# A nanobody against the ribosomal processing cysteine protease Prp

The target was Prp from unclassified Eubacteriales.

Target sequence: MTYVSFKISNGYIIGFDISGHSTAYADDIEGKLVCAAVSSAAYMAANTLTEILKAEADIHIDDARMKFMLKSDPHICQVCLEGFKLHLSQLANQYKNNLKVITEVL

Starting nanobody, numbered sequentially along the chain: QVQLQESGGGLVQAGGSLRLSCAASGRTSRINIMGWFRQAPGKEREFVAAVYWSSGKTYNADSVKGRFTISRDNAKNTVSLQMNSLKPEDTAVYYCAASTLVQPPTAEPRYWGQGTQVTVSS

Predicted complex (target, then binder):
């Protein structure tokens, strides 16, 4: 099961936390596909924010987790982050046994 | 923007050990991952090992698991590769690599060192 938490502050998405996919079963083909899809989307979002939009962020990455938290003005980041949230929410509706997306207001 | 300098290569007999080091300089605060690739004559460059800078989590290619250990020193902006139980098949130019992108550990990095020769004799 992959878990995604989007972090909201003052009406803006300011970060996300992705975890829980490091031990997919060998015969869980859908779980592996969802893991790959979530990771690919997260790479695109993180790199767009930091490389294209030049946002500052704290990033923690390993094979089980990616945590991304903005340190700069979140306003210019909302198009990317709202698109990412929409994308993963739709994926979670399709793969309810493999992906859960929540929102956490800070 | 990021410069990488390898050291520690050389000639060693099969079964021996060698330790490579790589120092990063320039805008090192944006490094997300550092690691090592190698290229043997007539072969494509291949992944050896990497470490995520934020977590310290390491990854090794299957061909070197149990024999090579990557480690980092954040204070010195360095990574090291301890190579034990060396085989002639490990003979290659070893490249230090780093990326400022968020990417998987085996993906093509943005920055390369000049390479250091490791030769393992029979």

All structures and outcomes were computed rather than measured.

## Asn32 to Leu

With Asn32 to Leu in the nanobody, binding was expected to stay level with the parent sequence, the best design so far. In CDR1, asparagine had only grazed target Ile59, whereas leucine packed against this nonpolar strand residue. Binder Ser55, however, lost its hydrogen bond to the backbone of target Ile61, possibly cancelling the gain. The swap was not adopted.

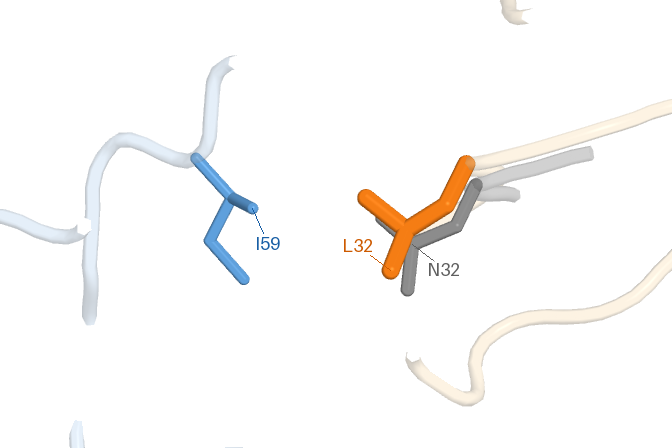
Asn32 to Leu beside target Ile59, with the old side chain gray, the new one orange and the target blue. Throughout, dashed lines are the polar contacts of just the one model drawn; the text counts only contacts that most of the models share.

## Tyr59 to Lys

For Tyr59 to Lys, predicted binding stayed where it was. The CDR2 tyrosine had rested on target Asp63 and hydrogen-bonded to its backbone. Lysine found no lasting partner, but nearby binder Lys57 gained a salt bridge to target Asp62, which may have compensated. The parent sequence stood.

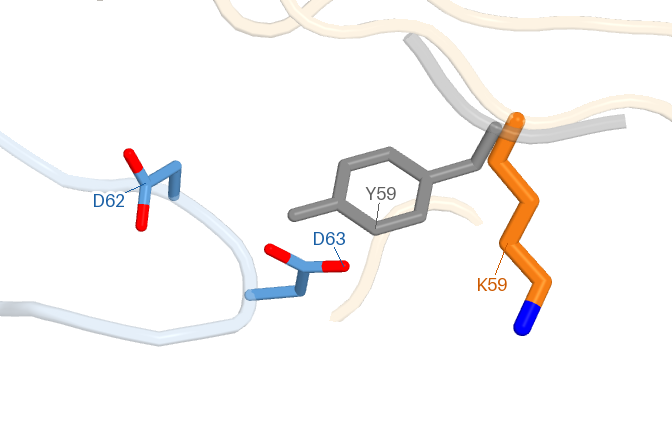
Tyr59 to Lys, with target Asp62 and Asp63.

## Arg110 to Gln

Introducing Arg110 to Gln left predicted affinity about the same. The CDR3 arginine had formed a salt bridge with Glu51 on a target helix, which neutral glutamine scarcely reached. Binder Thr100 gained a hydrogen bond to that glutamate, perhaps offsetting the loss. Arginine was retained.

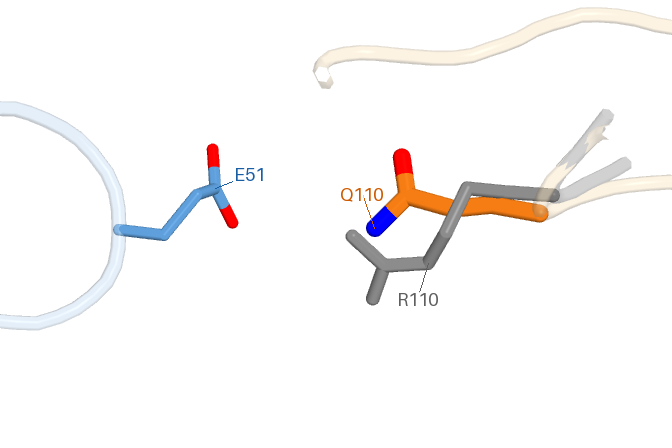
Arg110 to Gln, with target Glu51.

## Thr100 to Ala, Val102 to Ile and Pro104 to Phe

This mutant behaved as a severely compromised binder in the predictions and was discarded. In the parent's CDR3, Thr100 had brushed target Glu51, Pro104 had lain against target Tyr43, and Val102 had nestled among target Tyr43, Ala46, Ile59, Ile61 and Met66. Larger side chains might have crowded this junction of helix and strands, but the mutant could not be placed reliably, and no single swap could be blamed.

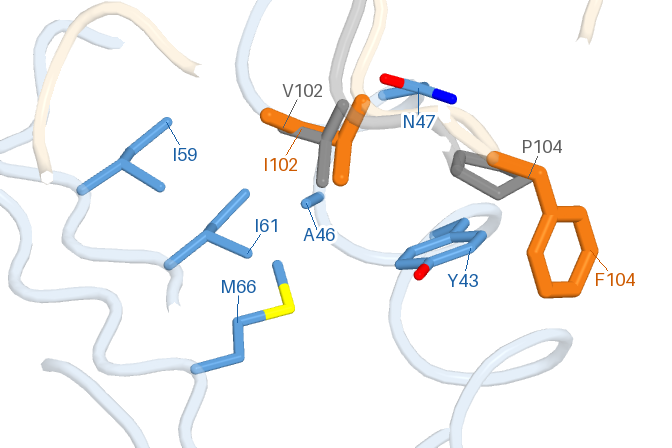
Val102 to Ile and Pro104 to Phe, with target Tyr43, Ala46, Asn47, Ile59, Ile61 and Met66.

## Tyr52 to Leu, Ser99 to Asn and Leu101 to Val

In modelled binding, this mutant was greatly impaired, and it was set aside. Tyr52 in CDR2 had covered target Ile61 and Asp62. In CDR3, Leu101 had leaned on target Asn47 and Glu51, while Ser99 had no persistent contact. Two packing side chains became shorter at once, but no dependable complex emerged to show which swap mattered.

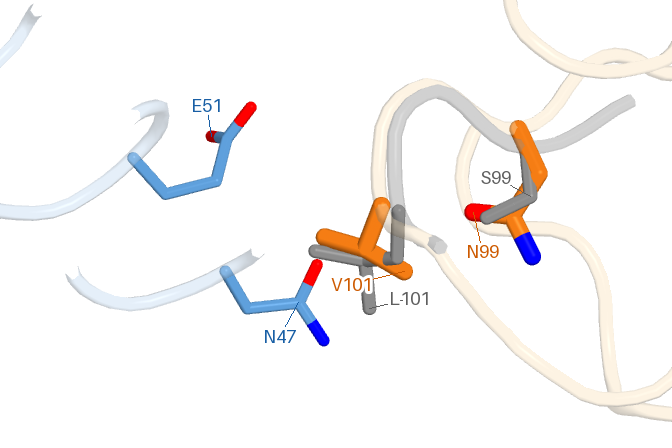
Leu101 to Val and Ser99 to Asn, with target Asn47 and Glu51.

## Tyr52 to His

Tyr52 to His was one to drop, with far worse predicted binding. This swap alone left the nanobody without a well-defined position on the target. Histidine's smaller, more polar ring presumably could not replace the broad face that tyrosine had laid against target Ile61 and Asp62.

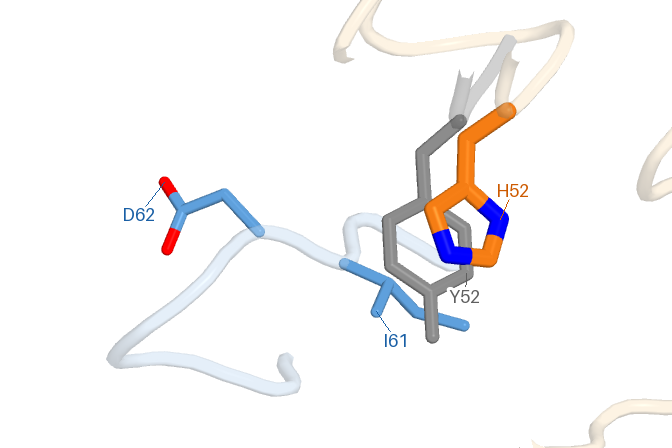
Tyr52 to His, with target Ile61 and Asp62.

## Tyr52 to Leu

With Tyr52 to Leu alone, binding was expected to decrease, so tyrosine stayed. Leucine preserved the packing against target Ile61, but both it and binder Lys57 lost their packing on target Asp62. A new hydrogen bond from binder Tyr59 to target Asp63 did not make up the difference. Hydrophobicity apparently supplied only part of what the ring had offered.

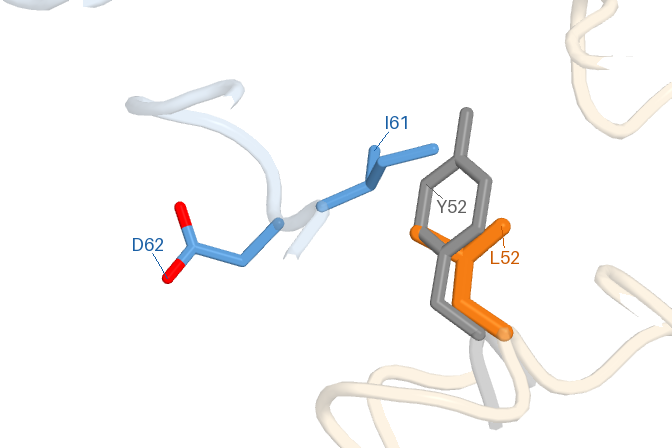
Tyr52 to Leu, with target Ile61 and Asp62.

## Lys57 to Ser, Tyr59 to Lys and Val102 to Thr

For this combination, predicted binding became much worse, and the parent sequence stood. The swaps removed the lysine beside target Asp62 and put a hydroxyl where Val102 had met largely nonpolar surroundings. Tyr59 to Lys had been tolerated alone, so suspicion fell on the other swaps or their combination, though the bound geometry was too uncertain to say more.

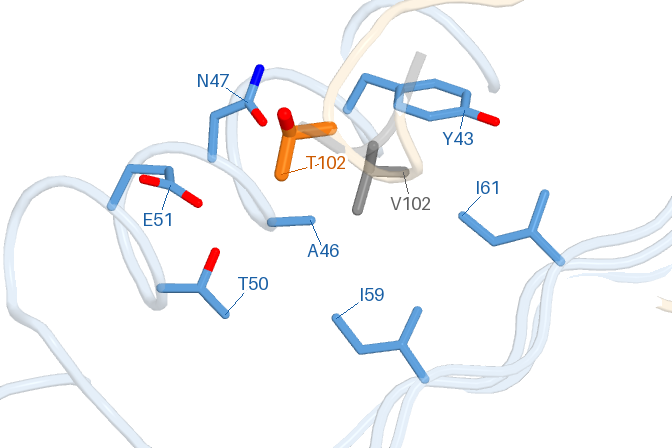
Val102 to Thr, with target Tyr43, Ala46, Asn47, Thr50, Glu51, Ile59 and Ile61.

## Leu101 to Arg

Introducing Leu101 to Arg lowered predicted affinity. Leucine had packed against target Asn47 and Glu51, whereas arginine kept only the latter contact and formed no salt bridge. Although binder Thr100 gained a hydrogen bond to target Glu51, a compact nonpolar side chain seemed to fit this helix surface better, and leucine was kept.

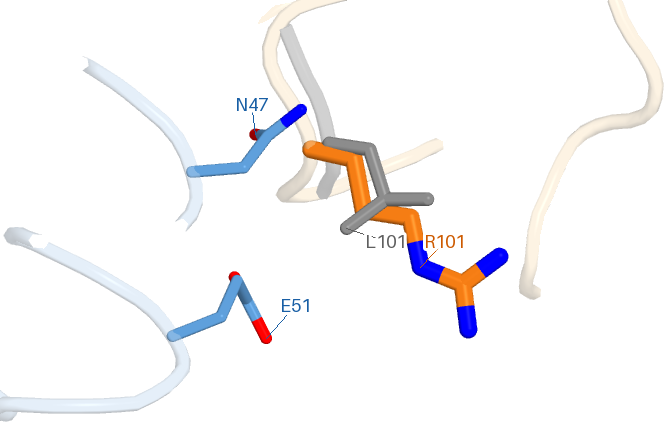
Leu101 to Arg, with target Asn47 and Glu51.

## Tyr59 to Asp, Leu101 to Thr and Pro104 to Tyr

This mutant was modelled as a much poorer binder and was rejected. Its placement was unreliable, leaving the cause open. Aspartate might have been repelled by target Asp63, threonine might have covered less of target Asn47 and Glu51, or tyrosine might have crowded target Tyr43.

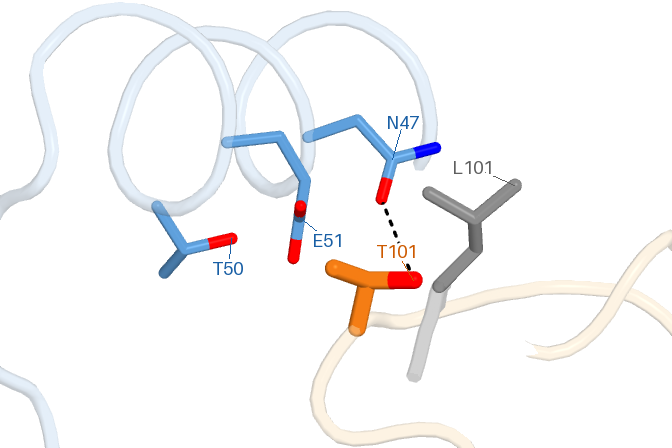
Leu101 to Thr, with target Asn47, Thr50 and Glu51.

## Tyr52 to Phe, Gln103 to Leu and Pro104 to Arg

Computed binding was heavily impaired in this mutant, which was also rejected. The ring at binder position 52 lost its hydroxyl, while CDR3 changed beside target Tyr43, which Gln103 had skimmed and Pro104 had pressed against. With no credible bound arrangement, contacts could not explain the loss.

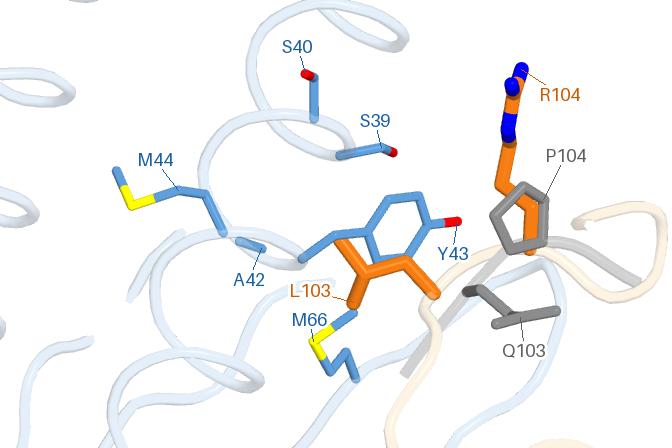
Gln103 to Leu and Pro104 to Arg, laid onto the parent's pose, with target Ser39, Ser40, Ala42, Tyr43, Met44 and Met66.

## Val102 to Leu

Val102 to Leu was dropped, its predicted binding being far weaker. Leucine kept the backbone hydrogen bond to target Asn47 and most of valine's packing, but lost target Met66. Elsewhere, binder Lys57 left target Asp62, and binder Thr100 gained a hydrogen bond to target Glu51. These modest changes hardly explained so large a loss, though the longer side chain may have fitted poorly in a confined site.

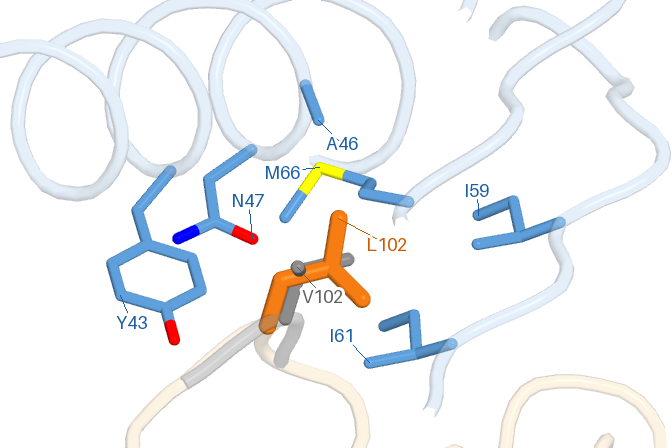
Val102 to Leu, with target Tyr43, Ala46, Asn47, Ile59, Ile61 and Met66.

## Asn32 to Leu, Tyr59 to Lys and Pro104 to Glu

With these swaps together, binding was expected to increase, and the mutant became the parent sequence. Glu104 packed against target Tyr43 as proline had, and added a hydrogen bond to it. Leu32 settled against target Ile59, while Lys59 gave up tyrosine's contacts with target Asp63. Binder Tyr52 now reached that aspartate, and binder Lys57 formed a salt bridge with target Asp62. Binder Arg30 and Ser55 lost their hydrogen bonds to the target backbone at Thr50 and Ile61, respectively.

The first two swaps had each been neutral alone, which pointed to the glutamate or to cooperation among the three.

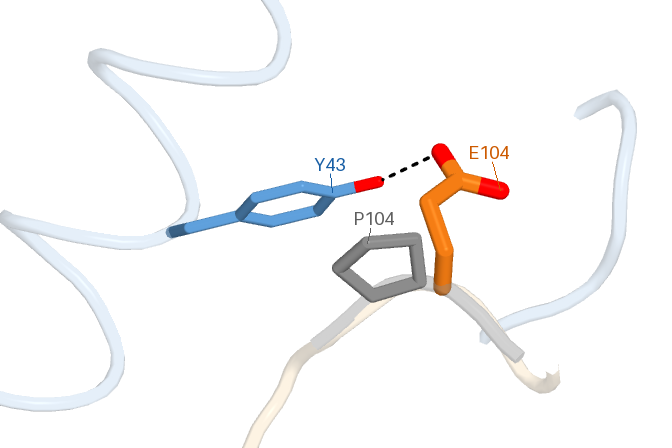
Pro104 to Glu, with target Tyr43.

## Tyr52 to Arg

For Tyr52 to Arg, predicted binding fell below that of the new parent sequence, so tyrosine stayed. Despite its positive charge, arginine lost the contacts with target Asp62 and Asp63 and packed only on target Ile61. Binder Lys57 also lost its salt bridge. Restored hydrogen bonds from binder Arg30 and Ser55, and packing of binder Val102 on target Ile61, were not enough. Shape seemed to matter more here than charge.

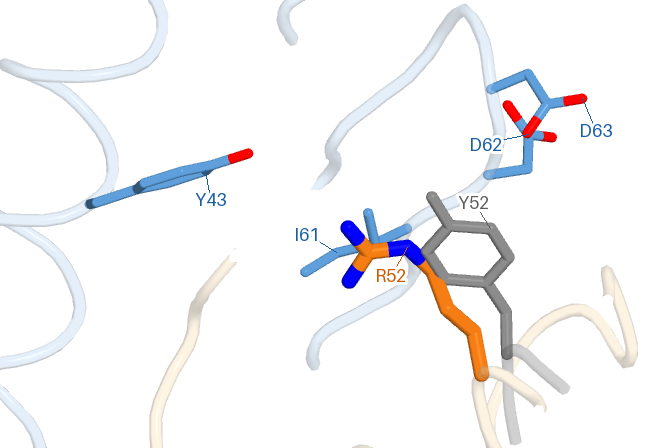
Tyr52 to Arg, with target Tyr43, Ile61, Asp62 and Asp63.

## Glu104 to Leu

Introducing Glu104 to Leu reduced predicted affinity, and glutamate was retained. Leucine could not hydrogen-bond to target Tyr43 and made only glancing contact, although binder Arg30 regained its bond to the backbone of target Thr50. This suggested that the target tyrosine was better served by a partner able both to pack and to accept a hydrogen bond.

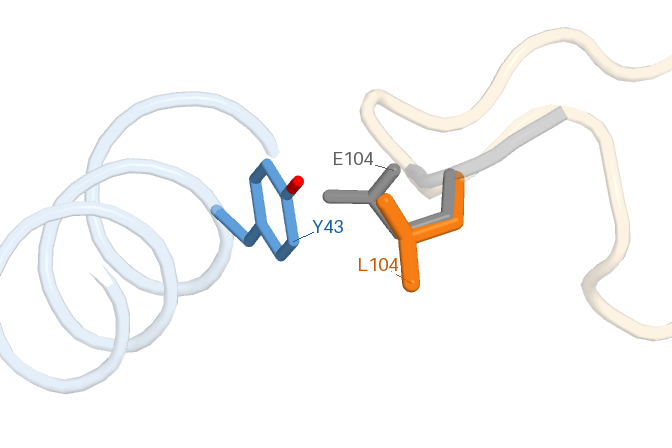
Glu104 to Leu, with target Tyr43.

## Val102 to Ala

Val102 to Ala behaved as an improved binder in the predictions and became the parent sequence. Alanine kept the packing on target Tyr43 and the backbone hydrogen bond to target Asn47, but gave up target Ala46, Ile59 and Met66. Binder Ser55 gained packing against target Asp62. Given the penalty for leucine, a plausible inference was that a smaller side chain let the loops settle more comfortably.

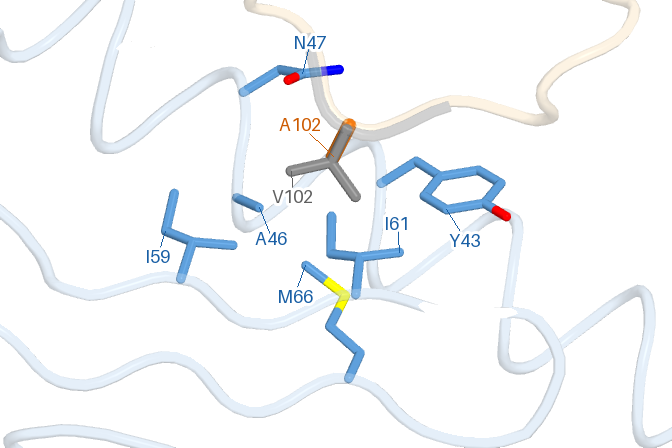
Val102 to Ala, with target Tyr43, Ala46, Asn47, Ile59, Ile61 and Met66.

## Tyr52 to Leu, Leu101 to Pro and Glu104 to Pro

Modelled binding was greatly impaired, and none of these swaps was kept. They removed the ring spanning target Ile61 to Asp63, the leucine on target Asn47 and Glu51, and the hydrogen-bond partner of target Tyr43. The prolines might also have distorted CDR3, but no trustworthy complex was available to show it.

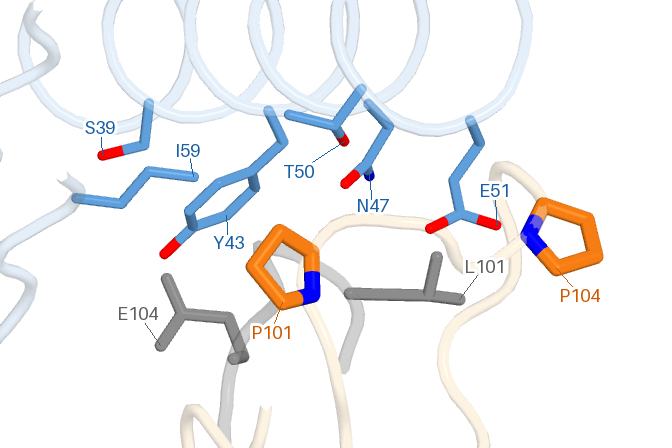
Leu101 to Pro and Glu104 to Pro, laid onto the parent's pose, with target Ser39, Tyr43, Asn47, Thr50, Glu51 and Ile59.

## Tyr52 to Glu, Leu101 to Val and Ala102 to Leu

This mutant was one to discard, with far weaker predicted binding. Glutamate put negative charge where tyrosine had met target Asp62 and Asp63, valine shortened the side chain facing the target helix, and leucine at 102 had already proved costly alone. The nanobody's position was uncertain, and the contributions could not be separated.

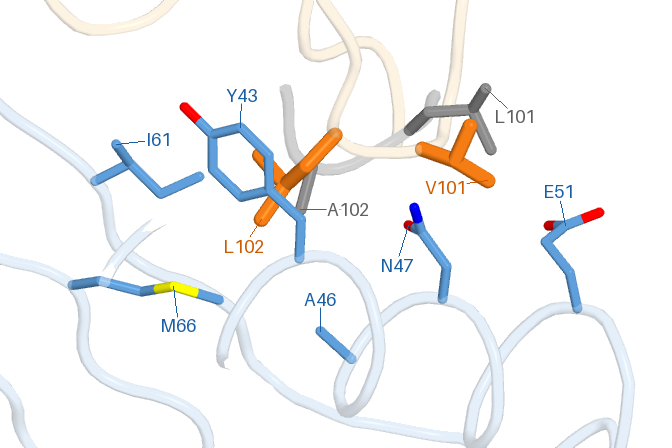
Ala102 to Leu and Leu101 to Val, with target Tyr43, Ala46, Asn47, Glu51, Ile61 and Met66.

## The resulting design

The best design carried Asn32 to Leu, Tyr59 to Lys, Val102 to Ala and Pro104 to Glu. It was predicted to bind far better than the starting nanobody, with a confidently modelled interface.

Final sequence: QVQLQESGGGLVQAGGSLRLSCAASGRTSRILIMGWFRQAPGKEREFVAAVYWSSGKTKNADSVKGRFTISRDNAKNTVSLQMNSLKPEDTAVYYCAASTLAQEPTAEPRYWGQGTQVTVSS

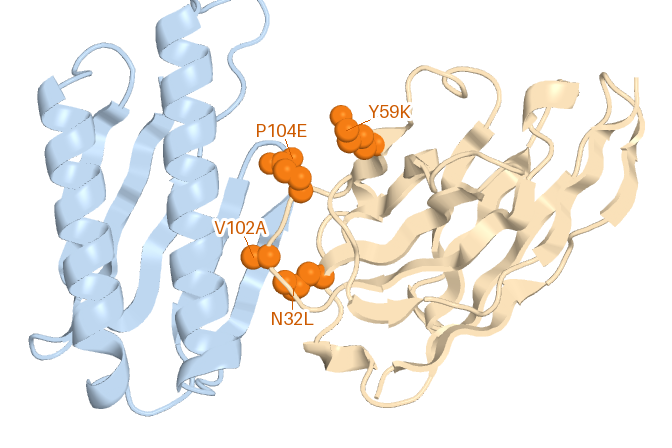
The final complex, with the target pale blue, the binder pale orange and the side chains that differ from the start as orange spheres.

## What the predictions favored

Along the target's strand and acidic loop, the predictions favored tyrosine at binder position 52, lying across target Ile61, Asp62 and Asp63. Around it, binder Lys57 formed salt bridges with both aspartates, Ser55 rested on target Asp62, and Ser54 met target His60 and the backbone of target Ile61. Binder Leu32 added nonpolar contact with target Ile59, though it brought no gain alone.

Against the target helix, they favored leucine at binder position 101, a small alanine at 102 with its backbone bonded to target Asn47, and glutamate at 104 to partner target Tyr43. Binder Arg30 and Arg110 paired with target Glu51, although position 110 tolerated glutamine.

The predictions argued against histidine, leucine or arginine at binder position 52, arginine at 101, and leucine at 102 or 104. Positive charge did not repay lost packing merely because an acidic residue lay nearby, and at position 102 the smallest side chain tried fared best despite touching less of the target.